# Shaping a two-helix minibinder against a DUF2938 protein

The starting design is a 70-residue minibinder that lays two helices across a mostly helical surface of its target, a DUF2938 domain-containing protein from *Cytophaga hutchinsonii*. All structures and binding effects here are model predictions, and experiments might show something different.

Target sequence: MFLHLNALKSNSMDIIKTVSASAGGTSLMSLFSYLISDSKHKNFREPEILGELIKRVLPDISKQQANISGWILHYGVGTVFTAVYDQIWEKTSVKPNIKSGAVLGALSGLVGIAVWRATIALHPKPPVKDYDAYYKHLLLAHIFFGIAAAGAYKKTTDIQGAQYEKNHNE

Starting binder: DIKKTIIEALKEMKQFAEDMVDELEKILEEAASSDDDSEDEEEKVFFALIFLPIFKNRRTLFRKLIKKLQ

The two are predicted to dock like this:
Amino acid sequence: MFLHLNALKSNSMDIIKTVSASAGGTSLMSLFSYLISDSKHKNFREPEILGELIKRVLPDISKQQANISGWILHYGVGTVFTAVYDQIWEKTSVKPNIKSGAVLGALSGLVGIAVWRATIALHPKPPVKDYDAYYKHLLLAHIFFGIAAAGAYKKTTDIQGAQYEKNHNE
Amino acid sequence: DIKKTIIEALKEMKQFAEDMVDELEKILEEAASSDDDSEDEEEKVFFALIFLPIFKNRRTLFRKLIKKLQ
Repeated sequence: MFLHLNALKSNSMDIIKTVSASAGGTSLMSLFSYLISDSKHKNFREPEILGELIKRVLPDISKQQANISGWILHYGVGTVFTAVYDQIWEKTSVKPNIKSGAVLGALSGLVGIAVWRATIALHPKPPVKDYDAYYKHLLLAHIFFGIAAAGAYKKTTDIQGAQYEKNHNE
Repeated sequence: DIKKTIIEALKEMKQFAEDMVDELEKILEEAASSDDDSEDEEEKVFFALIFLPIFKNRRTLFRKLIKKLQ
């Protein structure tokens, strides 16, 4: 009972920080990707790319369903990354700041490139044709993701700490 | 044109946040009016309680940013 309650409390706090970090990171990454896509006249917009991939697997869904699914998957993948970041920030001496966010983001970008290469190997007609530019985009976009995730994670941690002290000092 | 692109991205993210808020609120409304206490229903309610305030915050943020840029 006691160990189960402690695990639930720890997981609940980790989940809130994790999802808040994902929301912040994915939002900033999406802004960057929209700006780069407009600047380069290419589609590097992750929700649209993911939606297209989903529609190729599930061709009977509507265009709107594909778009919503692309956004869900985009934030879902972001949450998987920030779940890993949460464990690093909670279980090591590494603090959530711009430096650690950028480093973890860069590592996440390398993972994203590897995953995309595997996806292309399984697809005969990929939705993005300029692979060299797209890989550079993935790396840089994930660096921005990591920085914003660290900021959102730290802000959420500070808010929770302030609420904890208030509840235990009154 | 940078401003136009930023507004476009914010509108799409705002629309997604609104869609998520609508779906999560439906989950909570159906749970409040239903006798279904299955494990699947409890998981949906737990998910909704965690994510609803986050997407409401995103919706508000994007609305404010769009208004400032327009």

The binder's first helix covers target Leu31, Tyr34 and Leu35 and continues to target Trp71, Ile72 and Tyr75. Along it, binder Thr5 hydrogen-bonds to target Asp38, and binder Glu8 forms a salt bridge with target Arg45. The second helix rests on target Ile15, Val19, Ala23 and Ser27. Each variant is built from the running best, initially this design, and compared with it.

## 1. L10T, E12Y and F16E

Binder Leu10 has no steady contact, Glu12 hydrogen-bonds to target Tyr34, and Phe16 lies against target Trp71, Ile72 and Tyr75. The combination is a large predicted loss for binding. No reliable pose emerges, plausibly in part because a charge replaces a ring on a hydrophobic patch.

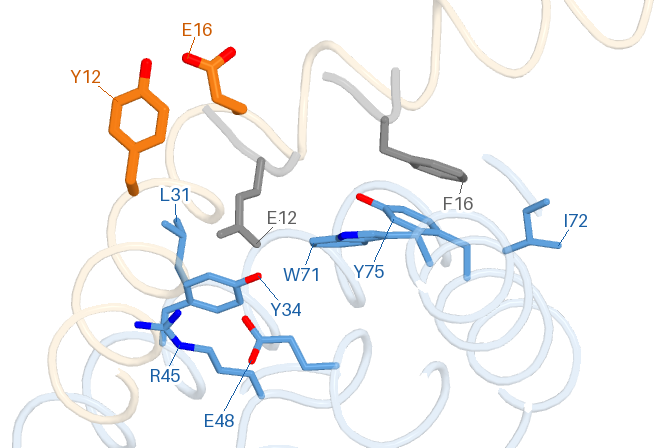
F16E and E12Y laid onto the earlier pose near target Tyr34 and Trp71, with old side chains gray, new ones orange and target residues blue. Here and below, any dashes link polar atoms that lie close in one sampled model; a bond that most other predictions lack is treated as absent in the text.

## 2. E12D, E43I and R58M

Binder Glu12 sits near the like-charged target Glu48, Glu43 lacks steady contact, and Arg58 touches target Ala23. The variant is predicted to bind far tighter and becomes the running best.

Asp12 keeps the hydrogen bond to target Tyr34 without crowding Glu48, while Met58 adds target Tyr75. Less repulsion and more nonpolar packing may both contribute.

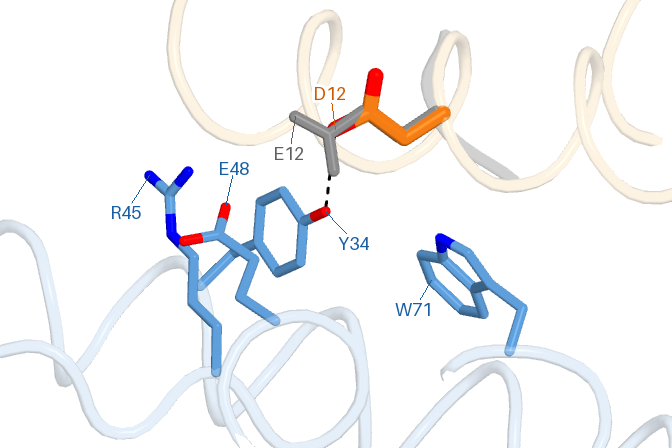
E12D beside target Tyr34, Arg45, Glu48 and Trp71.

## 3. F16Y and D19F

Consider F16Y and D19F, where both original residues now touch target Ile68 and binder Phe16 also meets target Trp71, Ile72 and Tyr75. Together they improve predicted binding and are carried forward. Both positions keep their partners, and binder Asp12 gains target Trp71. A ring probably suits Ile68 better than a carboxylate does, though neither mutation is tested alone.

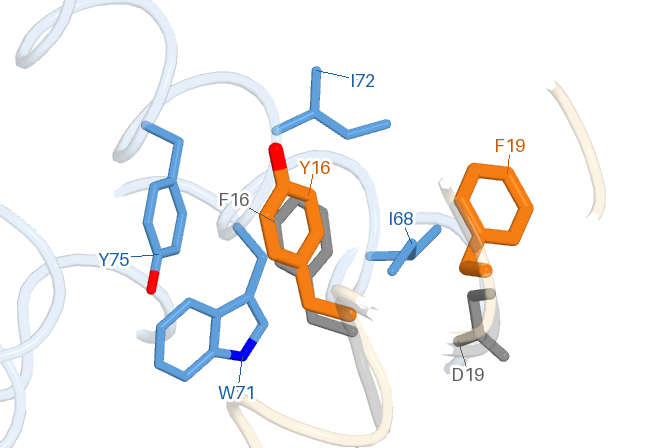
F16Y and D19F with target Ile68, Trp71, Ile72 and Tyr75.

## 4. M13R and F46Y

Binder Met13 nestles against target Ser27 and Trp71, while Phe46 has no steady partner. The pair is a large loss for modelled binding, leaving no dependable pose. Burying arginine's charge in methionine's place is a likely cause.

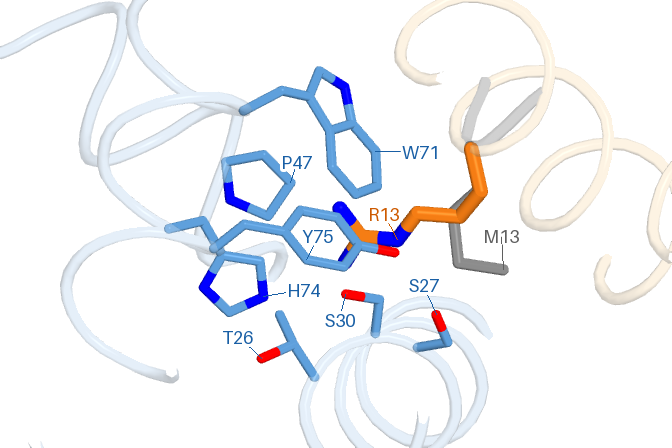
M13R laid onto the earlier pose among target Ser27, Ser30, Trp71 and Tyr75.

## 5. F19K, I50K and F62H

Binder Phe19, Ile50 and Phe62 touch target Ile68, Ile15 and Ser27, respectively. Against the running best, the variant is predicted to bind more weakly.

Lys19 stays on target Ile68, Lys50 shifts to target Ile16, and His62 only grazes Ser27. Binder Tyr16 and Met58 lose target Ile68 and Ala23, respectively. The lysines seem poorly matched to their nonpolar neighbors.

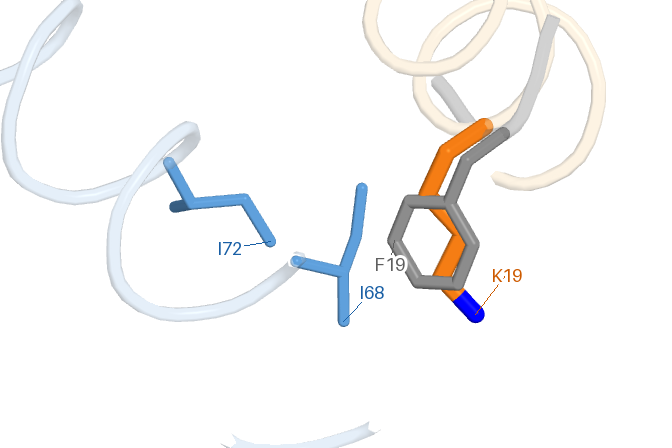
F19K beside target Ile68 and Ile72.

## 6. E8I and F62Q

Binder Glu8 pairs with target Arg45 and leans on target Tyr34, while binder Phe62 meets target Ser27. These mutations worsen predicted binding. Ile8 retains Tyr34 but cannot form the salt bridge, and Gln62 has no steady contact. Either loss could matter.

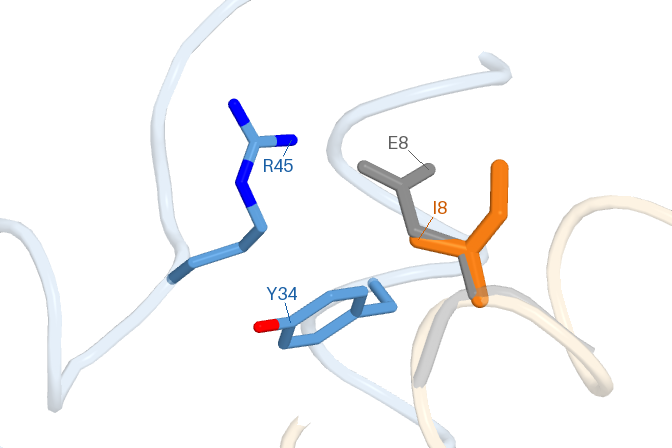
E8I with target Tyr34 and Arg45.

## 7. I6M and S33E

Binder Ile6 rests on target Leu31 and Leu35, and binder Ser33 has no steady partner. The pair is binding-neutral in the model and is not kept. Met6 reaches the same leucines, suggesting that another hydrophobic side chain of similar size can do this job.

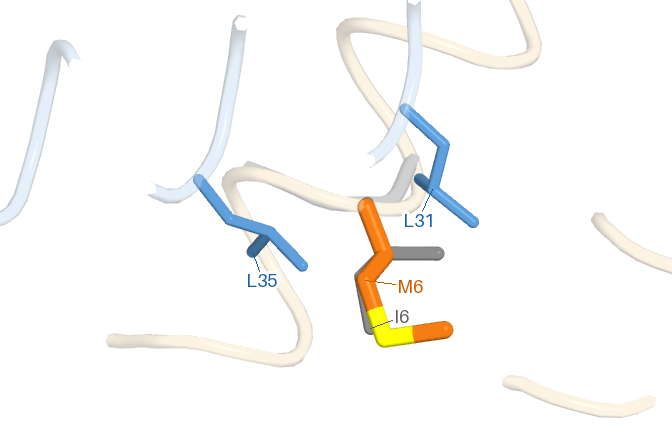
I6M against target Leu31 and Leu35.

## 8. M13I, F19L and F46R

Binder Met13 contacts target Ser27 and Trp71, Phe19 contacts target Ile68, and Phe46 has no steady contact. The variant is expected to bind far more weakly than the running best.

The new residues keep the same partners, although binder Tyr16 loses Ile68. That small difference does not explain so large a drop.

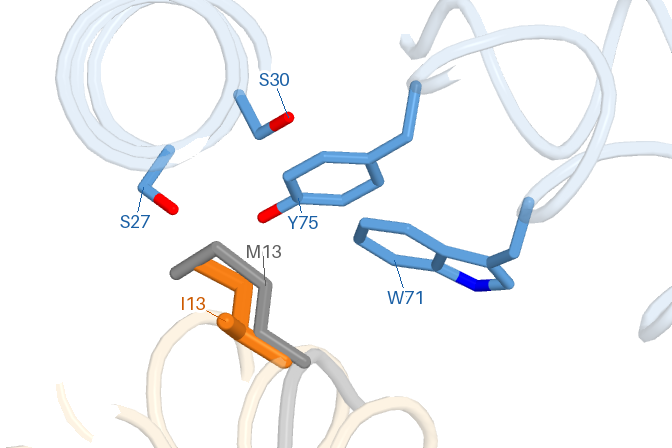
M13I among target Ser27, Ser30, Trp71 and Tyr75.

## 9. I2P, I6M and E41A

Binder Ile2 brushes target Leu35, Ile6 touches target Leu31 and Leu35, and Glu41 lacks steady contact. These mutations leave predicted binding about the same, so the running best stands. Contacts are unchanged too, and proline is probably tolerated because it sits at the start of the helix.

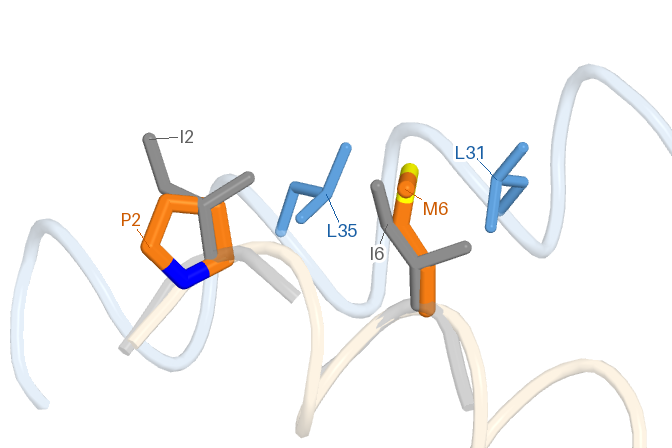
I6M and I2P near target Leu31 and Leu35.

## 10. A9T, F47I and F62E

Binder Ala9 tucks against target Leu31 and Tyr34, Phe47 skims target Ile15, and Phe62 meets target Ser27. This set is a large computed loss for binding, and the model cannot place the binder reliably. Threonine may crowd alanine's space, but the new charge at 62 is also a suspect.

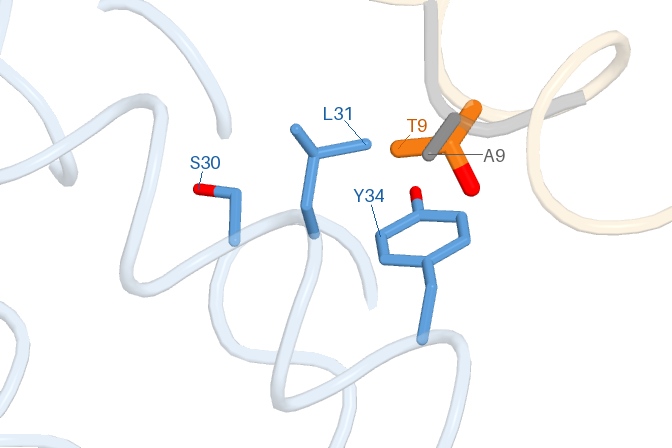
A9T beside target Ser30, Leu31 and Tyr34.

## 11. E8Q and F19L

Binder Glu8 engages target Arg45 and Tyr34, and binder Phe19 covers target Ile68. Compared with the running best, the variant has weaker predicted binding.

Neutral Gln8 loses the salt bridge and scarcely reaches Tyr34. Leu19 still touches Ile68, but binder Tyr16 no longer does. Both effects echo earlier variants, so the charge and the ring may each matter.

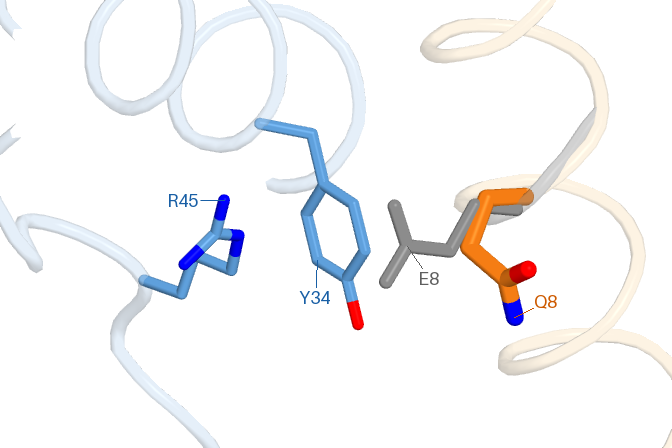
E8Q with target Tyr34 and Arg45.

## 12. A9G, D12N and F19L

Binder Ala9 touches target Leu31 and Tyr34, Asp12 hydrogen-bonds to that tyrosine, and Phe19 meets target Ile68. Changing all three sharply worsens predicted binding, with no trustworthy pose. Glycine may cost both packing and helix stability, though its share cannot be separated from the others.

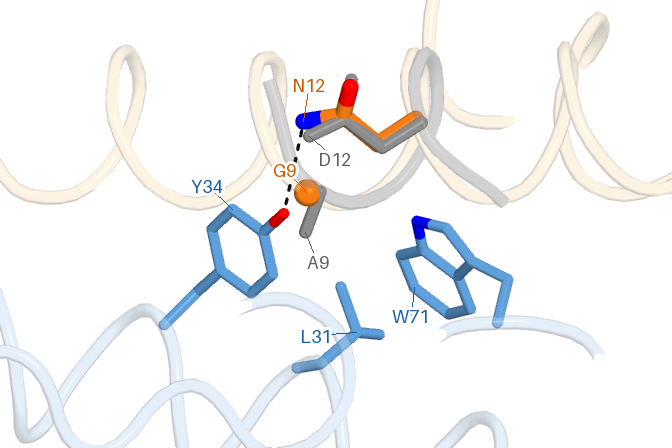
D12N and A9G near target Leu31, Tyr34 and Trp71.

## 13. L10F and F51L

Binder Leu10 has no steady contact, while Phe51 rests on target Val19. The pair is a predicted gain for binding, giving a new running best.

Phe10 reaches target Leu31, and Leu51 keeps Val19. Elsewhere, binder Met13, Phe19 and Phe46 gain target Ser30, Ile72 and Leu8, respectively. Adding bulk to one helix while trimming the other may let both settle more closely.

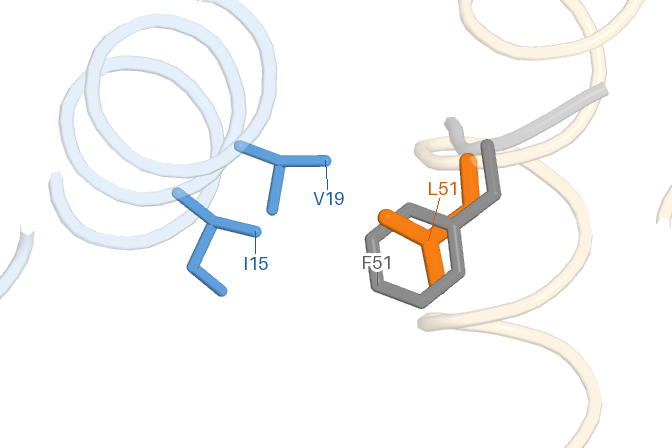
F51L beside target Ile15 and Val19.

## 14. F47L and I50L

Binder Phe47 now lies on target Ile15, and Ile50 spans target Ser12, Ile15 and Ile16. The variant and the running best bind about equally in the model, so nothing is carried forward. Leu47 only brushes Ile15, while Leu50 retains both isoleucines, which apparently suffices.

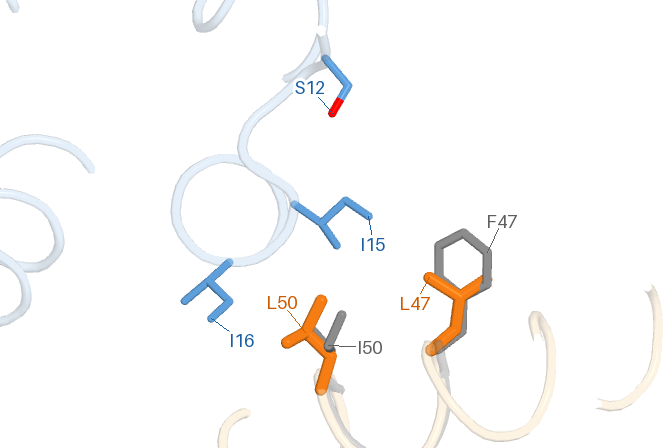
I50L and F47L with target Ser12, Ile15 and Ile16.

## 15. E8Q, D12F and Y16I

Consider replacing binder Glu8, Asp12 and Tyr16, which engage target Arg45, Tyr34 and the patch around Trp71, respectively. Predicted binding worsens greatly, and no convincing pose remains. Removing a salt bridge, a hydrogen bond and an aromatic contact together probably strips away too much.

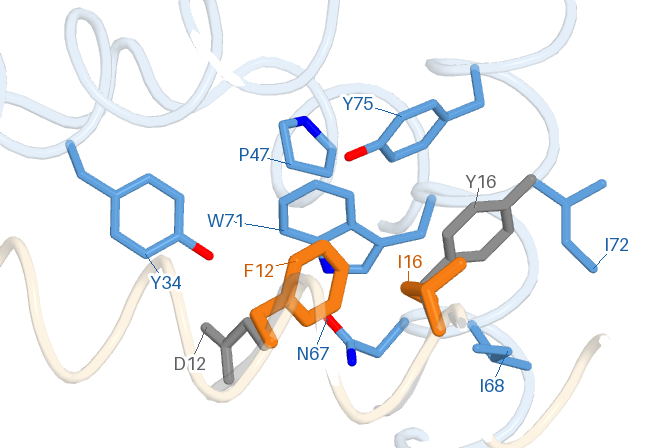
Y16I and D12F laid onto the earlier pose near target Tyr34, Ile68, Trp71 and Tyr75.

## 16. I2P and I50L

Binder Ile2 grazes target Leu35, and Ile50 contacts target Ser12, Ile15 and Ile16. The pair is predicted to be binding-neutral and is not adopted. Pro2 still grazes Leu35, and Leu50 gives up Ser12 but holds both isoleucines, again suggesting room for conservative swaps at 50.

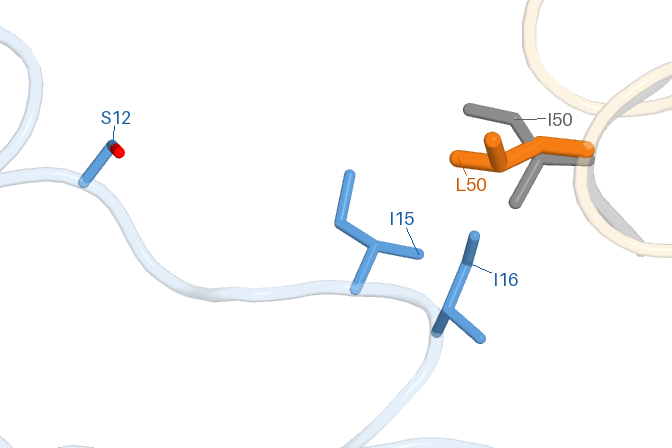
I50L against target Ser12, Ile15 and Ile16.

## 17. M13Q, F46E and L51F

Binder Met13 touches target Ser27, Ser30 and Trp71. Binder Phe46 now covers target Leu8, Ser12 and Ile15, and binder Leu51 meets target Val19. The variant is predicted to bind far more weakly than the running best.

Gln13 hydrogen-bonds to target Ser27 and Tyr75, Glu46 merely skims target Leu5, and Phe51 keeps Val19. The new hydrogen bonds apparently cannot repay the lost hydrophobic packing.

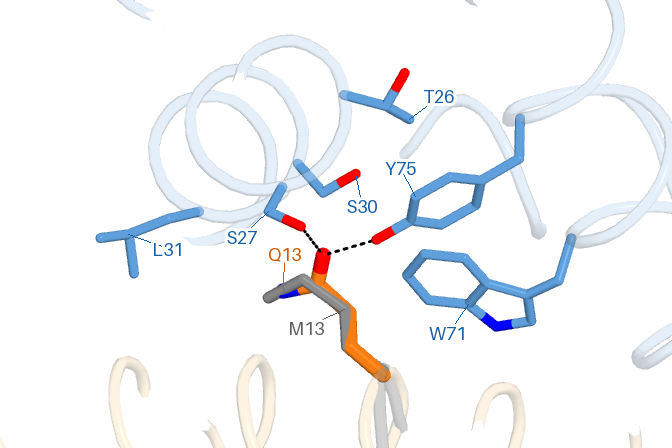
M13Q among target Ser27, Ser30, Trp71 and Tyr75.

## The overall best design

Variant 13 is the overall best, carrying L10F, E12D, F16Y, D19F, E43I, F51L and R58M. Its interface is confidently modelled, and its predicted binding is far better than the starting design's.

Final binder: DIKKTIIEAFKDMKQYAEFMVDELEKILEEAASSDDDSEDEEIKVFFALILLPIFKNMRTLFRKLIKKLQ

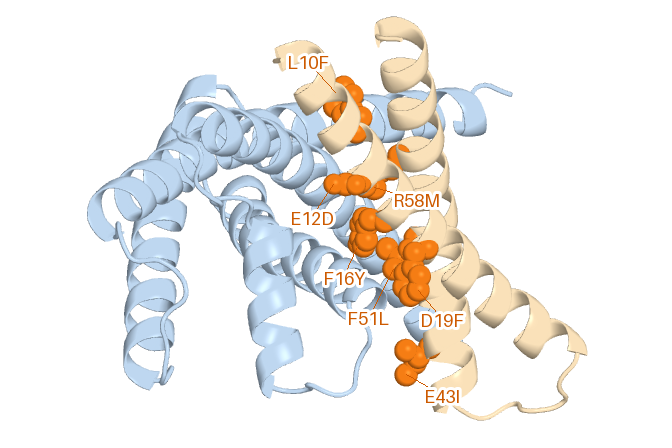
The final complex, with the target pale blue, the binder pale orange and side chains that differ from the start as orange spheres.

## What this target wants

Because mutations come in groups, preferences at single positions are inferences. The predictions favor a largely hydrophobic face with a few polar anchors: binder Thr5 for target Asp38, Glu8 for target Arg45, and a short Asp12 that reaches target Tyr34 while avoiding target Glu48.

On the binder's first helix, they favor small Ala9, flexible Met13 and rings at 10, 16 and 19, facing target Leu31 and the patch from Ile68 to Tyr75. On the second, they favor nonpolar residues at 46, 47, 50, 51, 54 and 58, following the target from Leu8 to Ala23. Binder positions 6, 47 and 50 accept the conservative hydrophobic swaps of variants 7 and 14.

Predicted binding falls in variants that put charges at binder positions 13, 16, 19, 46 or 50, remove the Glu8 salt bridge, or replace Ala9, Met13 or Phe62, so those are the changes to avoid.